The target was the sensory rhodopsin transducer from Terrabacteria group bacterium ANGP1.

Target sequence: MHSEGALTWYIPDAYLPAGGSGPLVGHEAICVLNTSDERAHIEVDFYFEDREPHPGVAFSVGPRRTLHVRTDRPHMLGGFAVPRQVPYAMRVRASVPVVVQYSRMDVTQPNLTLMTCVAYAGR

Starting minibinder sequence: GRYEIIKEFETDYGSMYFALFNASEETADKFEEKMEELREIVEDEGLSASEMRELYEETKEAVYEIIEEDDDVNFMSYPRKRR

Co-folded model of the target and the binder:
Amino acid sequence: MHSEGALTWYIPDAYLPAGGSGPLVGHEAICVLNTSDERAHIEVDFYFEDREPHPGVAFSVGPRRTLHVRTDRPHMLGGFAVPRQVPYAMRVRASVPVVVQYSRMDVTQPNLTLMTCVAYAGR
Amino acid sequence: GRYEIIKEFETDYGSMYFALFNASEETADKFEEKMEELREIVEDEGLSASEMRELYEETKEAVYEIIEEDDDVNFMSYPRKRR
Repeated sequence: MHSEGALTWYIPDAYLPAGGSGPLVGHEAICVLNTSDERAHIEVDFYFEDREPHPGVAFSVGPRRTLHVRTDRPHMLGGFAVPRQVPYAMRVRASVPVVVQYSRMDVTQPNLTLMTCVAYAGR
Repeated sequence: GRYEIIKEFETDYGSMYFALFNASEETADKFEEKMEELREIVEDEGLSASEMRELYEETKEAVYEIIEEDDDVNFMSYPRKRR
């Protein structure tokens, strides 16, 4: 295997927590690393337990760049407002191999919680 | 500087969203020109749902060409169909 990253990634456990009342805002990020010399074209499909998917949110990441897309910012998701406190999942597809990481910051408690994981690479 | 441009177009069958973040002035100017072309087409009555989807995909591909030489720009797009 001589390629870096993968073309398809899954984040099967996503959850946008409540925003909180302090100076930090609860959020999530989809982090995409493009190590290639070509622009990566990304599409994200959102899957829910009790409603039809919200497919085809598209964005690009320039060559040799990273991009962090916040799911609490609808303008970064083509106007799609991810519902807070609703379990969901994402499939991330790319035009060139990339690496995808997911993070969540929960500020609803005094002891803040940050979690991050590399997404599951498809074959 | 660097420019942020967000455009949304409503049709009888849904909407199309196109946005640039961190664009150079040249990239922003080319994008605005393309968005004006799109606006004119969308205001033409009679677009079917399939024609709207084709137009969305064609516009997305055209913007990919516009942003090709601007390594720092980020482009977001989305088609939303109407229920």

All structures and binding outcomes described here were computed, with no experimental measurements behind them.

The first variant combined Phe75Tyr and Met76Phe in the binder's third strand. The starting design could not be placed reliably on the target, so the original contacts were unknown. The predicted effect was stronger binding, and both substitutions were kept. Tyr75 formed a backbone hydrogen bond with target Ser60, while Phe76 lay against target Phe59, Leu67 and Met76. Strand pairing beside a hydrophobic anchor probably settled the binder, although the two contributions were not separated.

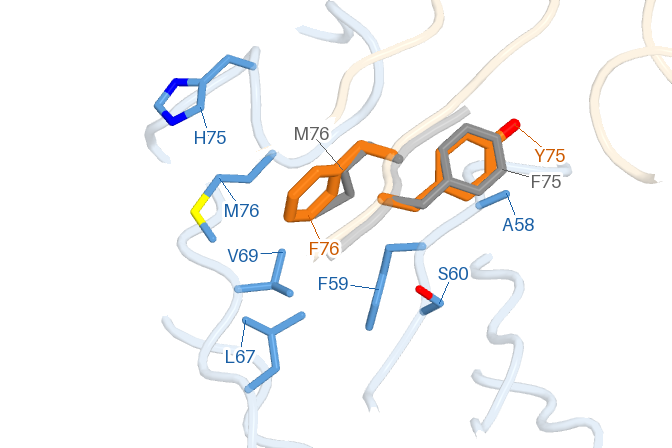
Met76Phe and Phe75Tyr near target Phe59, Ser60, Leu67 and Met76, with old side chains gray, new ones orange and target residues blue. Dashes in these pictures mark polar contacts in a single prediction; the discussion ignores those that don't recur across predictions.

Tyr17Met, in the second strand, was paired with the loop substitution Asp70His. Tyr17 had touched target His75 and Gly78 and hydrogen-bonded to the His75 backbone, while the Asp70 backbone had bonded to target Arg39. The pair was predicted to make the design bind far worse and was discarded. No reliable placement remained, possibly because an aromatic ring or a negative charge had been removed.

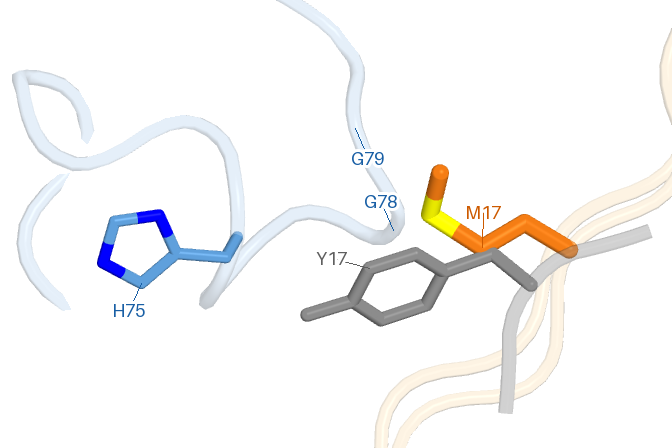
Tyr17Met beside target His75, Gly78 and Gly79.

Phe21Glu replaced a second-strand ring that had rested on target His75. Its computed effect on binding was strongly unfavorable, and Phe21 was retained. The binder again lacked a dependable position, suggesting that a carboxylate was a poor replacement for nonpolar contact here.

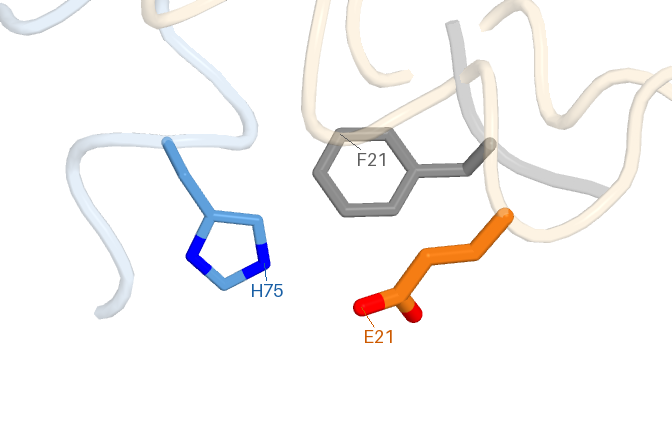
Phe21Glu beside target His75, with the variant laid onto the earlier design's pose.

Ser77Val altered a third-strand residue whose backbone had paired with target Ala58. The expected effect was much stronger binding, and this became the best design so far. Val77 kept the pairing and added packing against Ala58, and its β-branched shape probably also favored the strand. Elsewhere, binder Asn74 gained hydrogen bonds to target Arg39 and Ser60, and the binder's Ile67 backbone bonded to Arg39, although binder Lys60 lost its salt bridge to target Glu43.

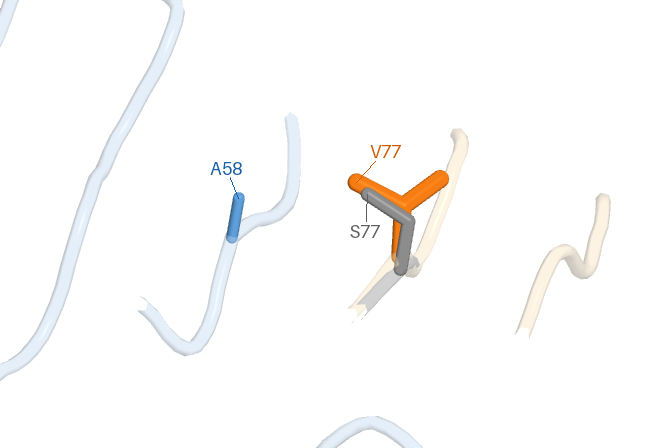
Ser77Val beside target Ala58.

Phe21Glu was then combined with Asn74Val in the third strand. Phe21 had contacted target His75, and Asn74 had hydrogen-bonded to target Arg39, Ser60 and the backbone of Val61 and Gly62. The variant was modelled as binding worse and was set aside. Glu21 bonded to His75 and the Lys60 salt bridge returned, but Val74 only touched target Leu67. These gains apparently did not repay the lost ring contact and polar network.

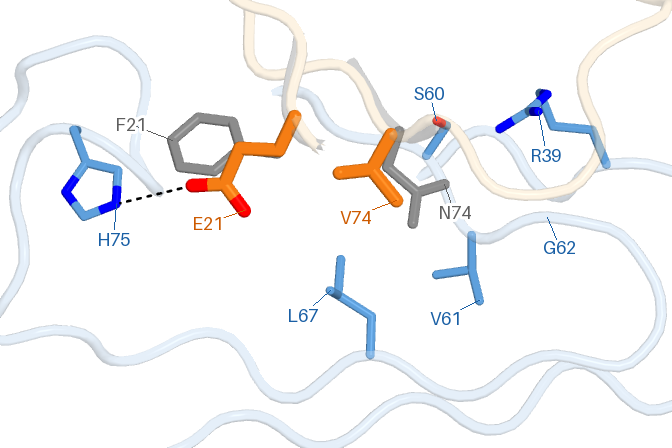
Asn74Val and Phe21Glu with target Arg39, Ser60, Leu67 and His75.

Tyr17Phe was tested with the loop substitution Tyr78Gln. Tyr17 had covered target His75, Gly78 and Gly79, while Tyr78 had contacted target His54 through Val57 and Gly78. The predicted effect on binding was favorable, and both were carried forward. Phe17 kept the packing without the hydrogen bond to the His75 backbone, and Gln78 merely grazed Gly78. Binder Phe21, Phe76 and Pro79 newly reached target Met76, Val69 and Pro55, respectively, so closer nonpolar seating may have outweighed the losses.

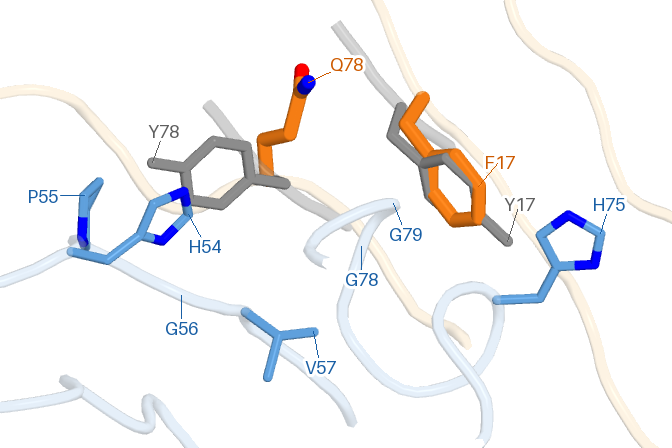
Tyr17Phe and Tyr78Gln with target His54 through Val57, His75, Gly78 and Gly79.

Tyr75Phe removed the hydroxyl from a residue that had hydrogen-bonded to target His41 and lain against His41, Ala58, Phe59 and Ser60. The computed consequence was much weaker binding, so Tyr75 stayed. Phe75 held only its backbone bonds to Ser60, and binder Asn74 exchanged its bonds to target Arg39 and Ser60 for one to the Ser60 backbone. The hydroxyl therefore seemed to position both the ring and its neighbor.

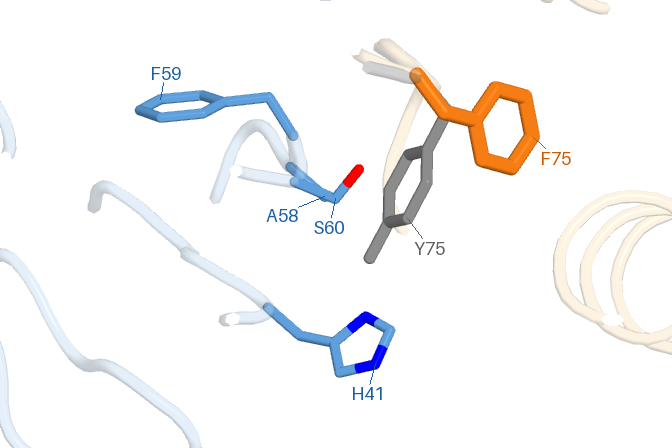
Tyr75Phe with target His41, Ala58, Phe59 and Ser60.

Another variant joined Tyr64Arg, in the second helix, to Tyr75Phe. Tyr64 had made no persistent target contact, whereas Tyr75 had engaged target His41 and Ala58 through Ser60. The combination was predicted to make the design bind far worse and was rejected. Arg64 only brushed His41, and Phe75 kept just its backbone pairing. The missing hydroxyl was probably sufficient to explain the decline.

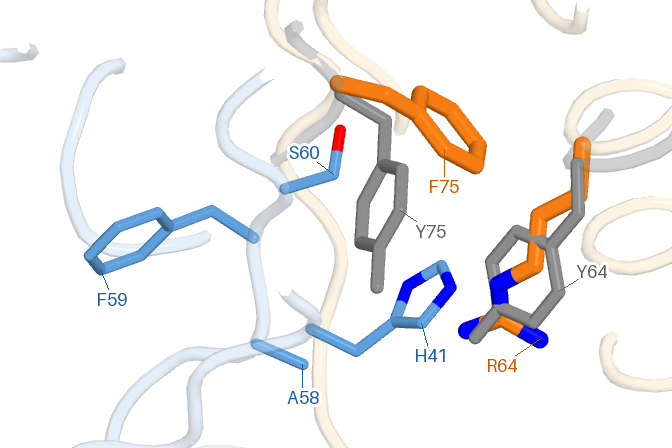
Tyr75Phe and Tyr64Arg near target His41 and Ala58 through Ser60.

Phe17His and Asn74Leu changed, respectively, the ring lying over target His75, Gly78 and Gly79 and the amide bonded to target Arg39 and Ser60 through Gly62. The binding prediction was strongly unfavorable, and neither was adopted. The complex could no longer be modelled with confidence. Histidine's greater polarity and the leucine side chain's inability to form hydrogen bonds were both plausible causes.

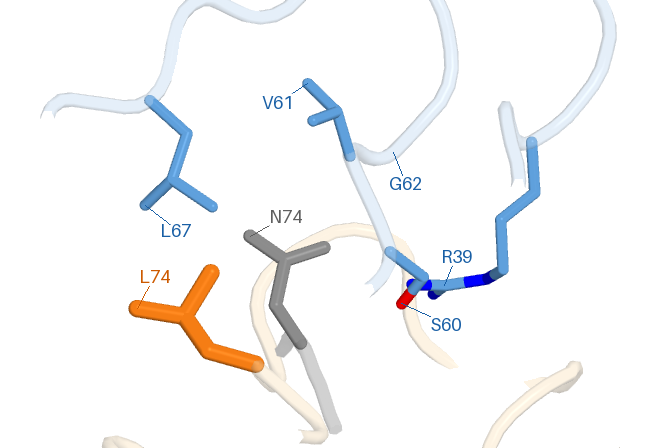
Asn74Leu with target Arg39, Ser60, Val61, Gly62 and Leu67.

Phe17Ile was combined with Asp70Gln. Phe17 had spanned target His75, Gly78 and Gly79, and the Asp70 backbone had bonded to target Arg39. The expected result was much weaker binding, leaving the best design so far unchanged. Gln70 preserved the backbone bond, but Ile17 reached only Gly78, and binder Asp72 lost its salt bridge to target Arg65. A flat ring probably suited this glycine-rich surface better, although the lost charge may also have mattered.

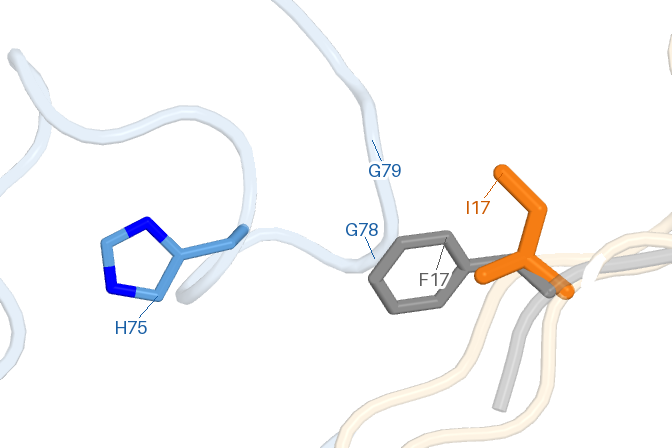
Phe17Ile beside target His75, Gly78 and Gly79.

Ile67Val, in the second helix, accompanied Tyr75Ile. Ile67 had met target Arg39 through packing and a backbone hydrogen bond, and Tyr75 had bridged target His41 and Ala58 through Ser60. The variant was modelled as binding far worse and was dropped. Val67 lost the hydrogen bond, Ile75 retained only backbone pairing, and binder Asn74 lost its bonds to Arg39 and Ser60. The resemblance to Tyr75Phe suggested that a strand-favoring side chain could not replace the tyrosine.

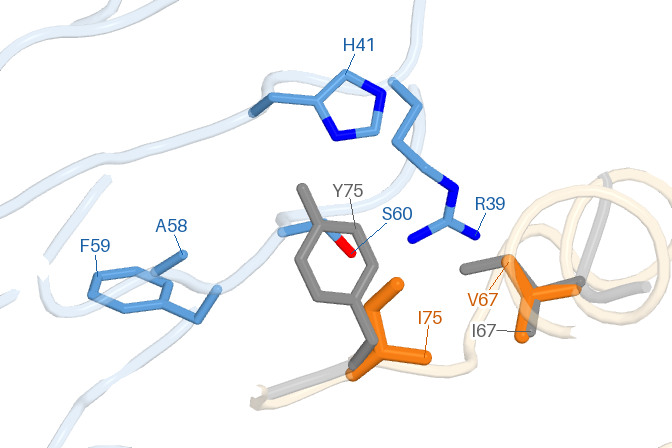
Tyr75Ile and Ile67Val with target Arg39, His41 and Ser60.

Asn74Glu and Phe76Met were introduced together. Asn74 had bonded to target Arg39 and Ser60 through Gly62, while Phe76 had nestled among target Phe59, Leu67, Val69 and Met76. Their computed effect on binding was strongly unfavorable, and neither was kept. Glu74 formed a salt bridge with Arg39 and preserved the other hydrogen bonds, but the new methionine missed Leu67 and Val69, and binder Ile6, Phe21 and Pro79 lost packing contacts. The ion pair apparently could not offset a looser nonpolar interface.

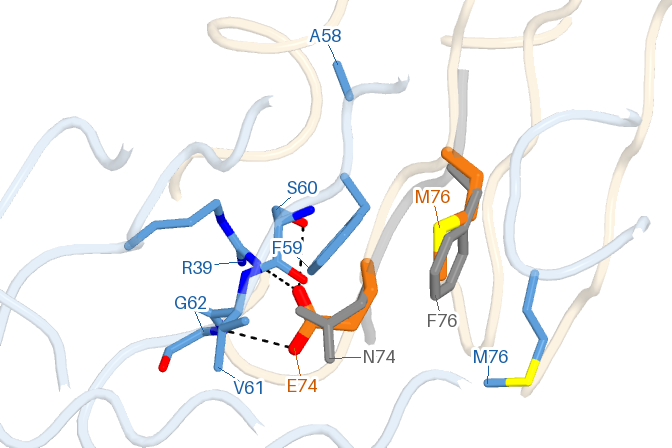
Asn74Glu and Phe76Met with target Arg39, Phe59, Ser60 and Met76.

Ile67Ala was paired with Tyr75Phe, changing residues that had packed against and hydrogen-bonded to target Arg39 and His41, respectively. The pair was predicted to make the design bind far worse and was not retained. Ala67 kept both kinds of contact, and Phe75 still touched target His41 and Ser60. However, the His41 hydrogen bond disappeared, as did those from binder Asn74 to Arg39 and Ser60, suggesting that ring packing alone was insufficient.

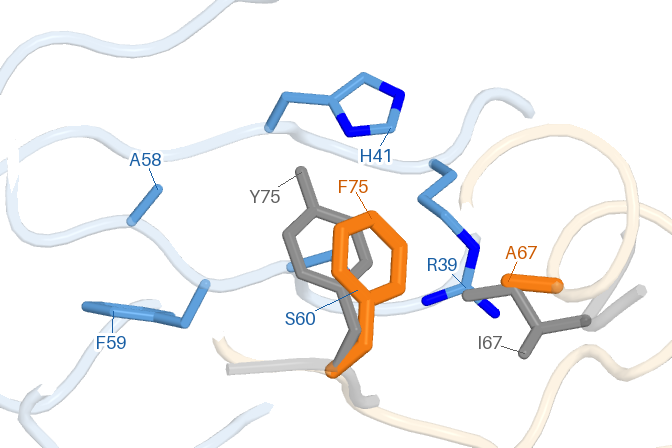
Tyr75Phe and Ile67Ala with target Arg39, His41 and Ser60.

Asp71His and Pro79Trp both lay in binder loops. Asp71 had touched target Pro63 and formed a salt bridge with target Arg64, while Pro79 had rested on target Pro55, Gly56 and Val57. The binding prediction was unfavorable, and the variant was discarded. His71 kept only the Pro63 contact, and Trp79 found no lasting partner. Either the missing charge or the lost proline packing could have been responsible.

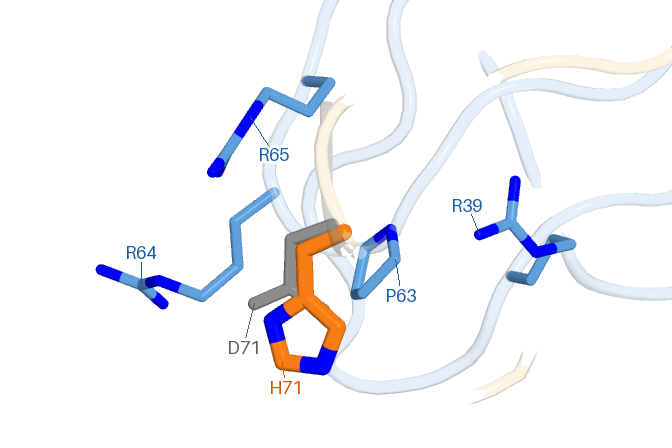
Asp71His near target Arg39, Pro63, Arg64 and Arg65.

Phe21Leu and Phe76Met replaced two rings, the first contacting target His75 and Met76, the second target Phe59, Leu67, Val69 and Met76. Their predicted effect on binding was roughly neutral, and the best design so far stood. Leu21 only skimmed target Leu67 and Met76, while the new methionine still touched target Phe59 and Met76. The reduced contacts did not explain this tolerance, but the result cast suspicion on Glu74 in the earlier variant containing Phe76Met.

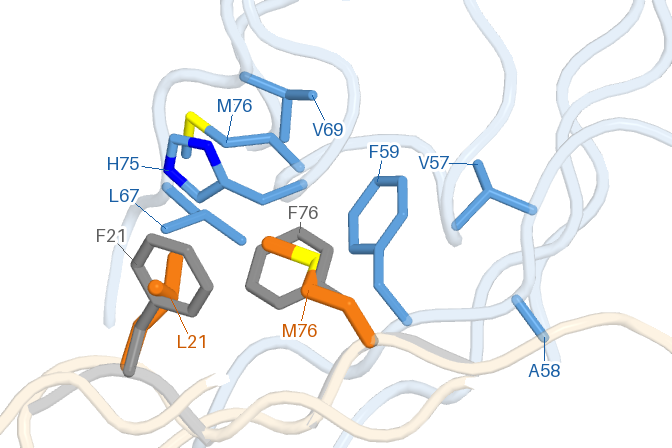
Phe76Met and Phe21Leu with target Phe59, Leu67, Val69, His75 and Met76.

Tyr64Gln was combined with Asp71Phe. Tyr64 had lacked a stable target partner, whereas Asp71 had engaged target Pro63 and Arg64. The expected effect was much weaker binding, and both were rejected. Gln64 scarcely reached target His41, and Phe71 lay against Pro63 without the salt bridge. Binder Asn74 also lost hydrogen bonds to target Arg39, Ser60 and Val61, while gaining one to the Ser60 backbone. Both replacements of Asp71 thus pointed to a role for its charge, though neither was tested alone.

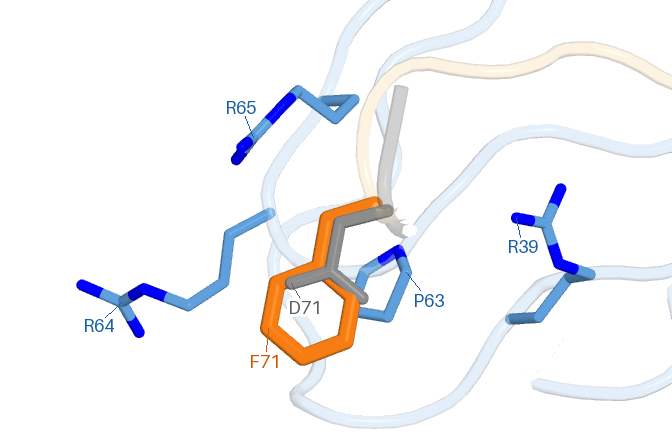
Asp71Phe near target Arg39, Pro63, Arg64 and Arg65.

The best design overall carried Tyr17Phe, Phe75Tyr, Met76Phe, Ser77Val and Tyr78Gln. It had a confidently modelled interface and was predicted to bind far better than the starting design.

Final sequence: GRYEIIKEFETDYGSMFFALFNASEETADKFEEKMEELREIVEDEGLSASEMRELYEETKEAVYEIIEEDDDVNYFVQPRKRR

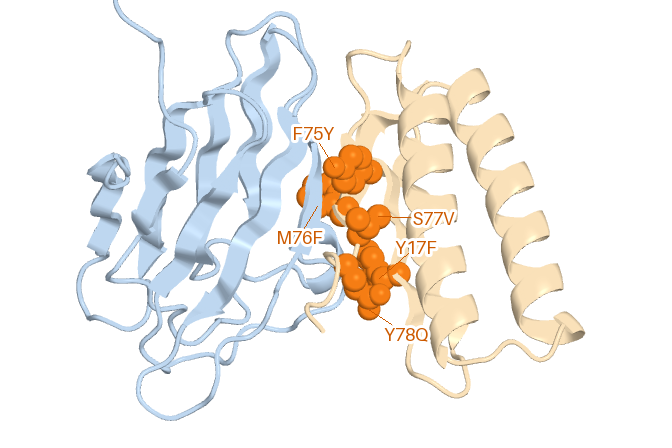
The final complex, with the target pale blue, the binder pale orange and side chains that differ from the start as orange spheres.

Taken together, the predictions favored a binder strand paired with target Ala58 through Ser60, with binder positions 74 to 77 carrying the interface. The clearest preferences, each isolated by a single substitution, were tyrosine at 75, hydrogen-bonded to target His41, and valine at 77, packed against Ala58. Combined substitutions supported a neutral amide at 74 for target Arg39 and Ser60, and a large hydrophobic residue at 76 for the patch around target Phe59.

Around this strand, the favored binder had a nonpolar aromatic ring at 17 and a hydrophobic side chain at 21 near target His75, and, less certainly, aspartates at 70 and 71 near the target's arginines and proline at 79. The predictions argued against removing the Tyr75 hydroxyl or placing glutamate at 21, and more tentatively against aliphatic or acidic residues at 74 and the loss of the phenyl ring at 17.